The starting design is an 81-residue minibinder that lays its first helix and first strand against an SGNH/GDSL hydrolase family protein from Enterobacter.

Starting binder: QYFDIDDSEGALDIILEFFKKSGYEYDILFENENTIRVKLEDNDEKVLEKVAKALVEKFKEKGFKNFKIEKGKDSLIIRIR

Target: MGYALSTNGSVTSNASYFVTDFIQVAPLTTYICNKASNVVCCYDVNLKNIDVLSIHTNTPFTTPASAAFIRMHATPLNTADVLMVLHGNEMPSDYVPFGAPNKQDIEYVQAIKDVCSLFSVPVCDLFNESGVNLYNLSVFTLDNLHPNDVGAERISHNLVQQFNTVL

The predicted pose of the binder on its target:
């Protein structure tokens, strides 16, 4: 990382910014981004630079007519953040970046379920639905972490049951 | 209208609006979040002075408080506090 984007689409060495690859978009369509960008270049299907926008964190923006791609620069992300450019006019509430150190496992499980629901992807939630929990770890685990044979059978039964339901 | 603008994205919108209507060939680059370089193809000293004065008036019209426009060899340098 270490490139800046100019308004004519040129990319130059610059330690303060990173520049994205071309991100596919639809024309006249509202998106929202979790990073501010003072230079967002808009391109048509032939990669001709047709417009330039500035965008603000978590604030909707609308692509121009004929837009097929955008490219942007932003200040570097820390390791806990992911750049997100989403269709719509609201950022998902309670987004938890990958690797956020202050979140408990249950919060990560819920975030996975929320993302899958957003994209209509079915979820097999073994964390909440396997029947293995803090109160029965001595029955189902070797060391309060790794499943024993009984725990492995419980988890396997739950998986088979869930696959039979969705098939 | 009160503006407390210390935000380089707001400055770019004003600069783009000015240059898109101007007929000048231009390119705009952020050197950092507070420093904007505007390169002009026609970079004669008189042209740079004229454009700088017009940009000062445009920023004042939009309520910008803390800015400084400097002339470089082939560009204008806009600093926003």

From the binder's helix, Glu9, Leu12 and Leu16 meet a patch formed by target Asn38, Val52 and His56, while Lys20 makes a salt bridge with target Asp51. The binder's strand runs along target Ser6, Thr7 and Asn8 and sets Phe30 among target Tyr17, Asn38, Val39 and His73.

All structures and binding outcomes here are predictions, untested by experiment. Each round alters the best design so far, and swaps carry forward only where stated.

Problem: Is p.Ile28Phe with p.Phe30Ile a gain-of-affinity change? In the strand, Ile28 pairs backbone to backbone with target Thr7, and Phe30 touches target Tyr17, Asn38, Val39 and His73.

Solution: No, it reduces predicted affinity. No reliable bound arrangement emerges. Crowding at position 28 or losing the ring at 30 could be responsible.

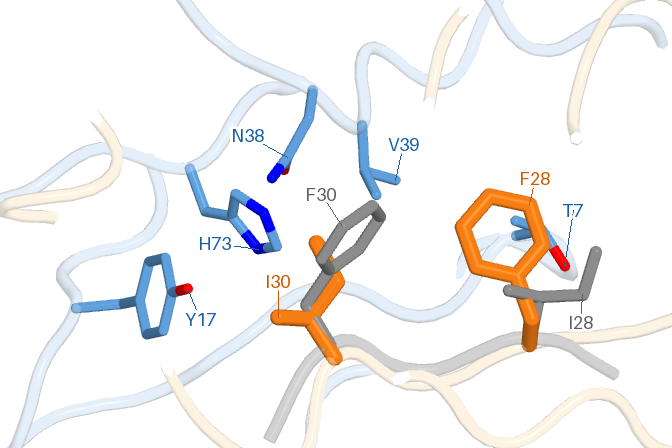
Swaps p.Ile28Phe and p.Phe30Ile, with old side chains gray, new ones orange, and target Thr7, Tyr17, Asn38, Val39 and His73 blue. In every panel, a dashed line is a polar contact in that particular model; the text goes by what most predictions agree on, which may be fewer bonds.

Problem: Helix residue Glu9 rests against target Asn38 and His56. Is p.Glu9Arg an upgrade for binding?

Solution: Yes, it is a predicted upgrade, and it is kept. Arg9 lies against target Ser54 and His56 and hydrogen-bonds to the latter, so a long hydrogen-bond donor may suit this polar patch. Elsewhere, Glu33 gains a bond to target Tyr17, while Lys20 loses its salt bridge.

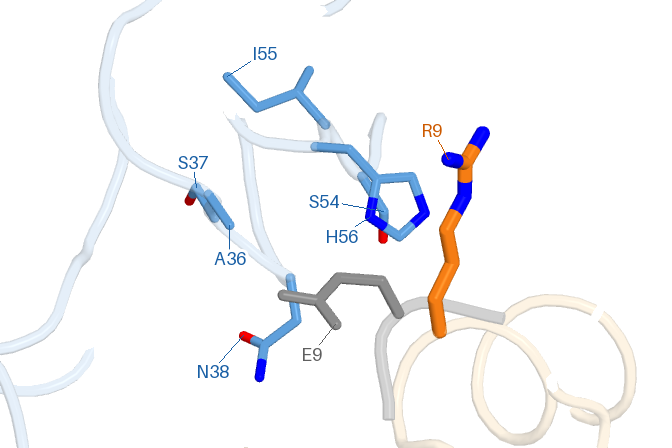
Swap p.Glu9Arg beside target Asn38, Ser54 and His56.

Problem: Helix residue Leu12 now only grazes target Thr7, Asn38 and Ser54, and the strand backbone at Glu31 bonds to target Asn14. Imagine a version with p.Leu12His and p.Glu31Asp. How would its affinity compare?

Solution: Predicted affinity is much higher, and both swaps carry forward. His12 hydrogen-bonds to target Asn38, which leucine's side chain cannot do, and the Asp31 backbone bonds to target Asn14 and Ser16. Arg9 and Asp13 also gain bonds to target Ser54. The richer polar network probably helps, though neither swap can be credited alone.

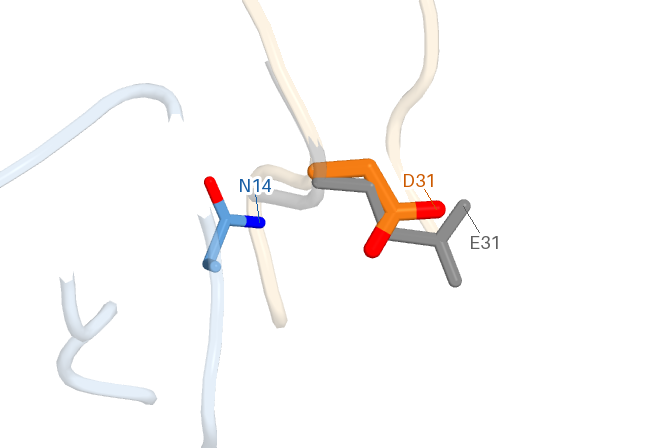
Swap p.Glu31Asp beside target Asn14.

Problem: Do p.Leu16Pro and p.Ile28Val increase affinity? Helix residue Leu16 sits against target Val52 and Ser54, while Ile28 pairs with target Thr7.

Solution: No, predicted affinity falls sharply, and the binder has no dependable placement. Proline lacks the backbone hydrogen a helix needs, making it the likelier culprit, although valine may contribute.

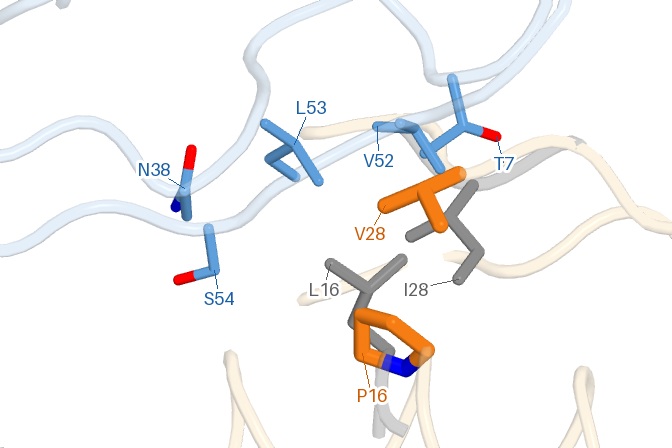
Swaps p.Leu16Pro and p.Ile28Val overlaid on the earlier pose, near target Thr7, Val52 and Ser54.

Problem: Is p.Ile28Ala with p.Phe30Gln an upgrade? Ile28 lies on target Thr7, while Phe30 touches target Asn38 and Val39 and bonds through its backbone to target Tyr17.

Solution: No, it is a large predicted downgrade, with no convincing complex. Removing so much hydrophobic surface may weaken both the strand's packing and its grip.

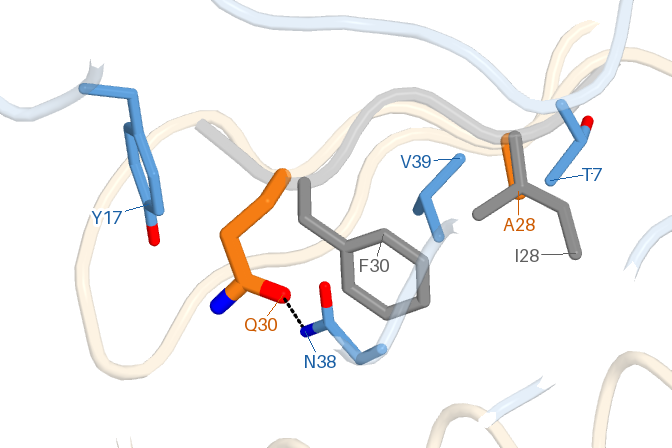
Swaps p.Ile28Ala and p.Phe30Gln near target Thr7, Tyr17, Asn38 and Val39.

Problem: Arg9 touches target Asn38 and His56 and bonds to target Ser54 and the backbone of target Ile55. Loop residue Glu33 just brushes target Tyr17. How would affinity compare with p.Arg9Met and p.Glu33Asp?

Solution: Predicted affinity is roughly unchanged. Met9 rests on target Ala36 and His56 without arginine's hydrogen bonds, while Asp33 bonds to target Tyr17 and Asn38. Loss and gain may cancel, and neither swap is kept.

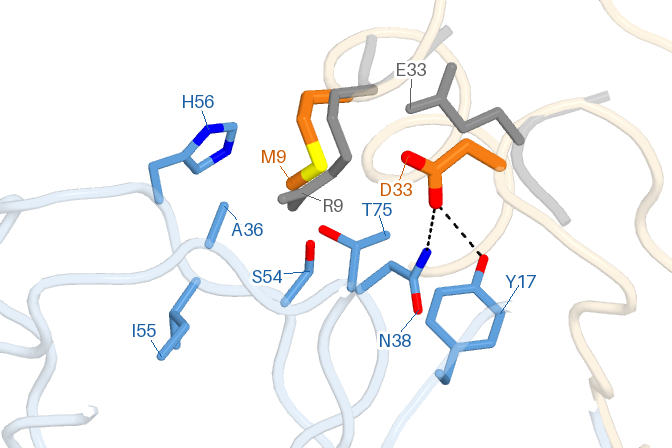
Swaps p.Arg9Met and p.Glu33Asp near target Tyr17, Ala36, Asn38 and His56.

Problem: Do p.Leu16Val and p.Asp27Glu bring a gain in affinity? Leu16 contacts target Val52 and Ser54, and strand residue Asp27 hydrogen-bonds to target Ser6, Thr7 and Asn8.

Solution: No, computed affinity drops steeply, and the binding position becomes uncertain. Glutamate keeps the charge but may overshoot aspartate's partners, while valine is shorter than leucine and less suited to a helix.

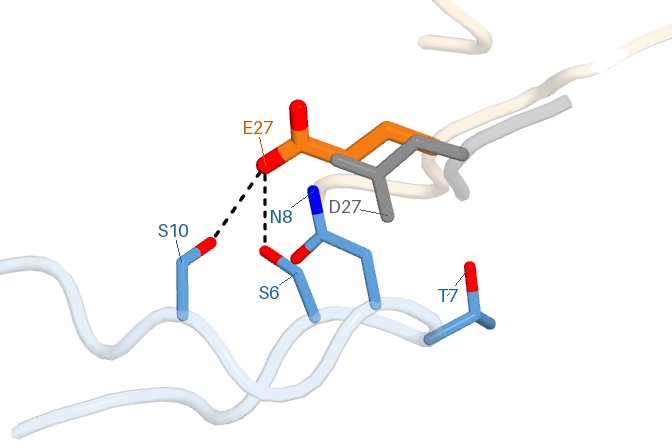
Swap p.Asp27Glu beside target Ser6, Thr7, Asn8 and Ser10.

Problem: Is p.Arg9His an upgrade, given that Arg9 bonds to target Ser54 and Ile55?

Solution: No, it is predicted to be a sideways move, so Arg9 stays. His9 preserves those bonds and touches target Ser37, Asn38 and His56, suggesting that a full positive charge is dispensable here.

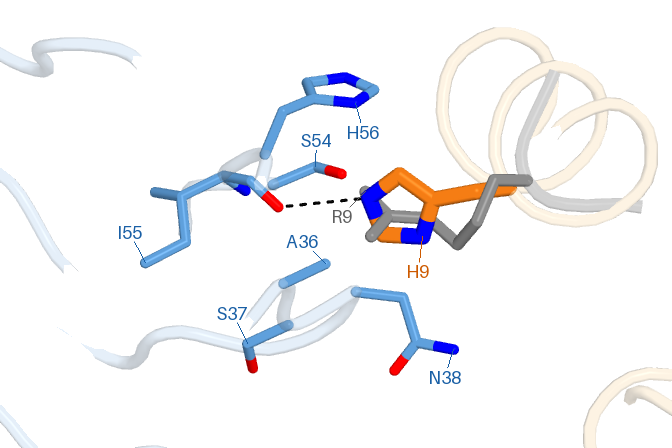
Swap p.Arg9His near target Ser37, Asn38, Ser54, Ile55 and His56.

Problem: The Phe30 ring leans on target Asn38 and Val39. Imagine a binder differing only by p.Phe30Leu. How would its affinity compare?

Solution: Modelled affinity is much lower. Leu30 touches only target Tyr17, and His12, Asp13 and Asp31 lose bonds to target Asn38, His56 and Ser16, respectively. Hydrophobicity alone seems insufficient, perhaps because the broad ring seats the surrounding interface.

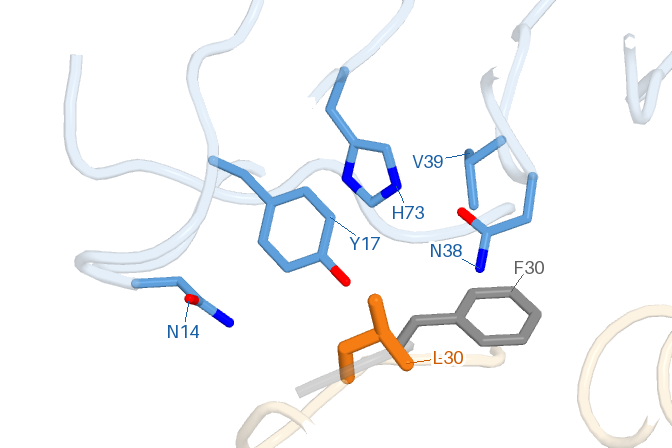
Swap p.Phe30Leu among target Tyr17, Asn38, Val39 and His73.

Problem: Is p.Phe3Ile with p.Phe30Tyr a gain-of-affinity change? Loop residue Phe3 has no lasting contact with the target, whereas Phe30 meets target Tyr17, Asn38 and Val39.

Solution: Yes, predicted affinity improves, and both swaps are kept. Tyr30 nestles against target Tyr17, Asn38 and Val39, and its backbone bonds to target Asn14. Asn32 and Glu33 gain bonds to target Tyr17. Ile3 stays out of steady contact, so tyrosine is the likelier contributor, though it is not tested alone.

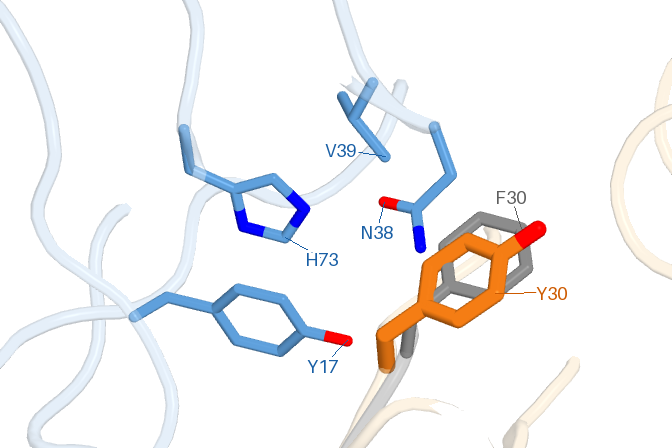
Swap p.Phe30Tyr among target Tyr17, Asn38, Val39 and His73.

Problem: Helix residue Asp13 bonds to target Ser54 and His56. Glu33 bonds to target Tyr17 and Asn38 and touches target Thr75. Is p.Asp13Ala with p.Glu33Leu an upgrade?

Solution: No, it is a severe predicted downgrade, without a trustworthy bound structure. Neither new side chain can hydrogen-bond, which plausibly loosens both helix and loop from the target.

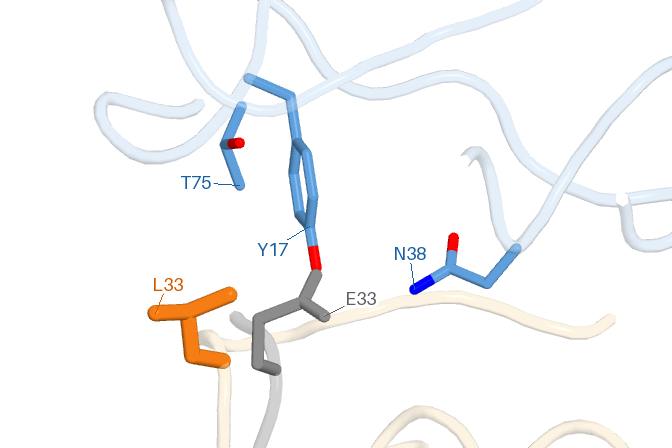
Swap p.Glu33Leu overlaid on the earlier pose, near target Tyr17, Asn38 and Thr75.

Problem: Asp27 bonds to target Ser6, Thr7 and Asn8, including the backbones of the latter two. How would affinity compare after p.Asp27Gly alone?

Solution: Expected affinity is far lower, and no clear binding mode remains. The carboxylate probably anchors this end of the strand, and glycine's flexibility may add to the cost.

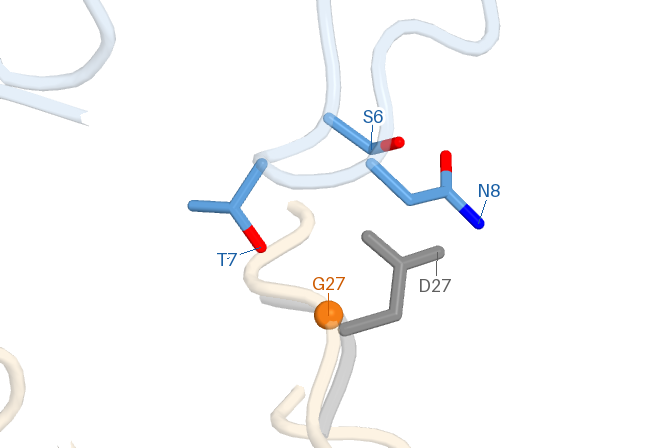
Swap p.Asp27Gly overlaid on the earlier pose, beside target Ser6, Thr7 and Asn8.

Problem: Do p.Leu29Phe and p.Glu33Tyr raise affinity? Strand residue Leu29 touches target Ser6, and Glu33 bonds to target Tyr17 and Asn38.

Solution: No, they greatly reduce predicted affinity, and the binder cannot be placed with confidence. Tyrosine may be too bulky to reproduce glutamate's bonds, though an effect of Phe29 cannot be excluded.

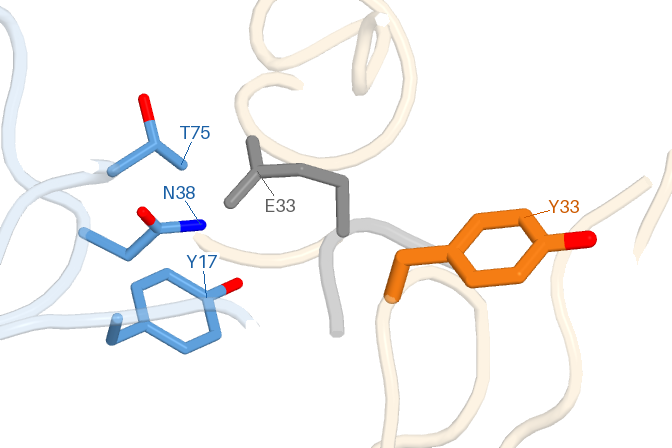
Swap p.Glu33Tyr near target Tyr17, Asn38 and Thr75.

Problem: Helix residue Lys20 again forms a salt bridge with target Asp51 and also bonds to the backbone of target Val52. The Asp31 backbone bonds to target Asn14 and Ser16. Is p.Lys20Gln with p.Asp31Asn an upgrade?

Solution: No, it is a major predicted downgrade that leaves the complex uncertain. Asparagine could in principle keep the backbone bonds, so losing lysine's charge is the more natural, if unproven, explanation.

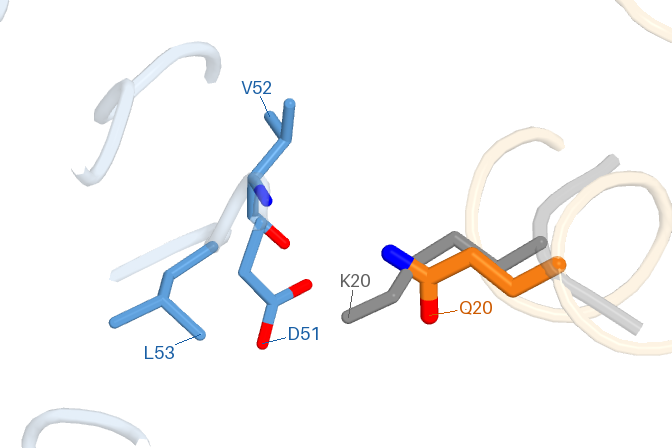
Swap p.Lys20Gln overlaid on the earlier pose, beside target Asp51, Val52 and Leu53.

Problem: Leu29 touches target Ser6, and Asp31 holds target Asn14 and Ser16 through its backbone. Imagine p.Leu29Tyr with p.Asp31His. How would affinity compare?

Solution: Predicted affinity is comparable, and neither swap is kept. His31 retains the backbone bonds, which may explain the tolerance. Tyr29 adds contact with target Ala4 and a bond to target Asn14; why these bring no gain is unclear.

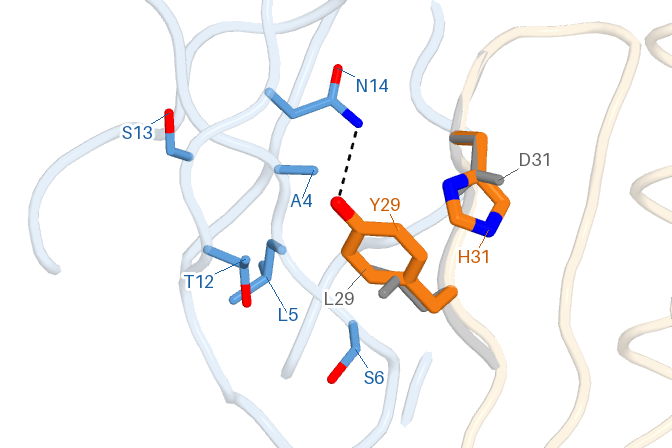
Swaps p.Leu29Tyr and p.Asp31His near target Ala4, Ser6 and Asn14.

Problem: Is p.His12Leu with p.Tyr30Val a gain-of-affinity change? His12 bonds to target Asn38, and Tyr30 lies against target Tyr17, Asn38 and Val39.

Solution: No, predicted affinity falls heavily. Leu12 touches target Asn38 and Ser54 without hydrogen bonding, Val30 misses target Val39, and Arg9 loses its bonds to target Ser54 and Ile55. Either swap may unseat the helix.

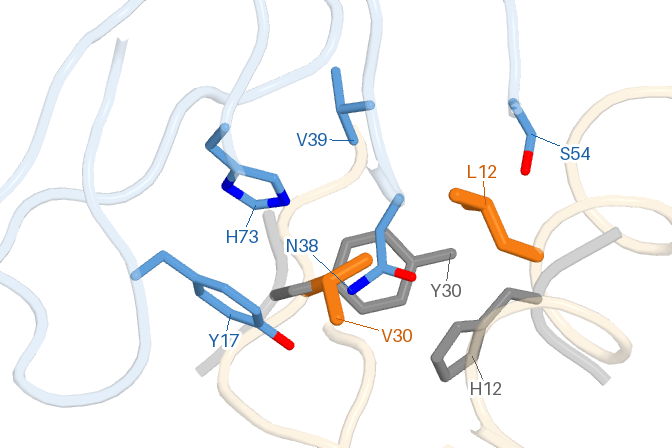
Swaps p.His12Leu and p.Tyr30Val near target Tyr17, Asn38, Val39 and Ser54.

The best design overall carries p.Phe3Ile, p.Glu9Arg, p.Leu12His, p.Phe30Tyr and p.Glu31Asp. It has a confidently modelled interface and is predicted to bind far better than the start.

Final binder: QYIDIDDSRGAHDIILEFFKKSGYEYDILYDNENTIRVKLEDNDEKVLEKVAKALVEKFKEKGFKNFKIEKGKDSLIIRIR

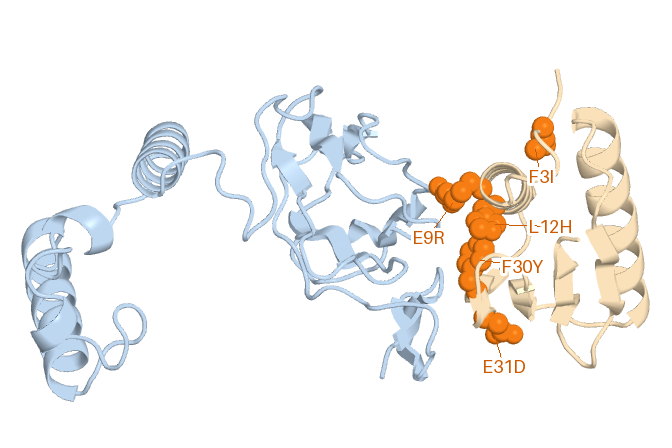
The final complex, with the target pale blue, the binder pale orange and the changed side chains as orange spheres.

Along the binder's strand, the predictions favor aspartate at 27 for target Ser6, Thr7 and Asn8, backbone pairing from Ile28 to target Thr7, and an aromatic ring at 30 against target Tyr17, Asn38 and Val39. In the following loop, they favor an acidic residue at 33 that bonds to target Tyr17 and Asn38.

On the helix, they favor His12 for target Asn38, Asp13 for target Ser54 and His56, hydrophobic Leu16 against target Val52, and positive Lys20 opposite target Asp51. These preferences, like those at 28 and 33, rest on paired swaps. Positions 9, 29 and 31 tolerate some variety, with arginine or histidine suiting 9.

The clearest things to avoid are removing the side chain at 27 and giving up the ring at 30. The predictions also caution against proline in the helix and nonpolar replacements for the hydrogen-bonding side chains at 12, 13 and 33.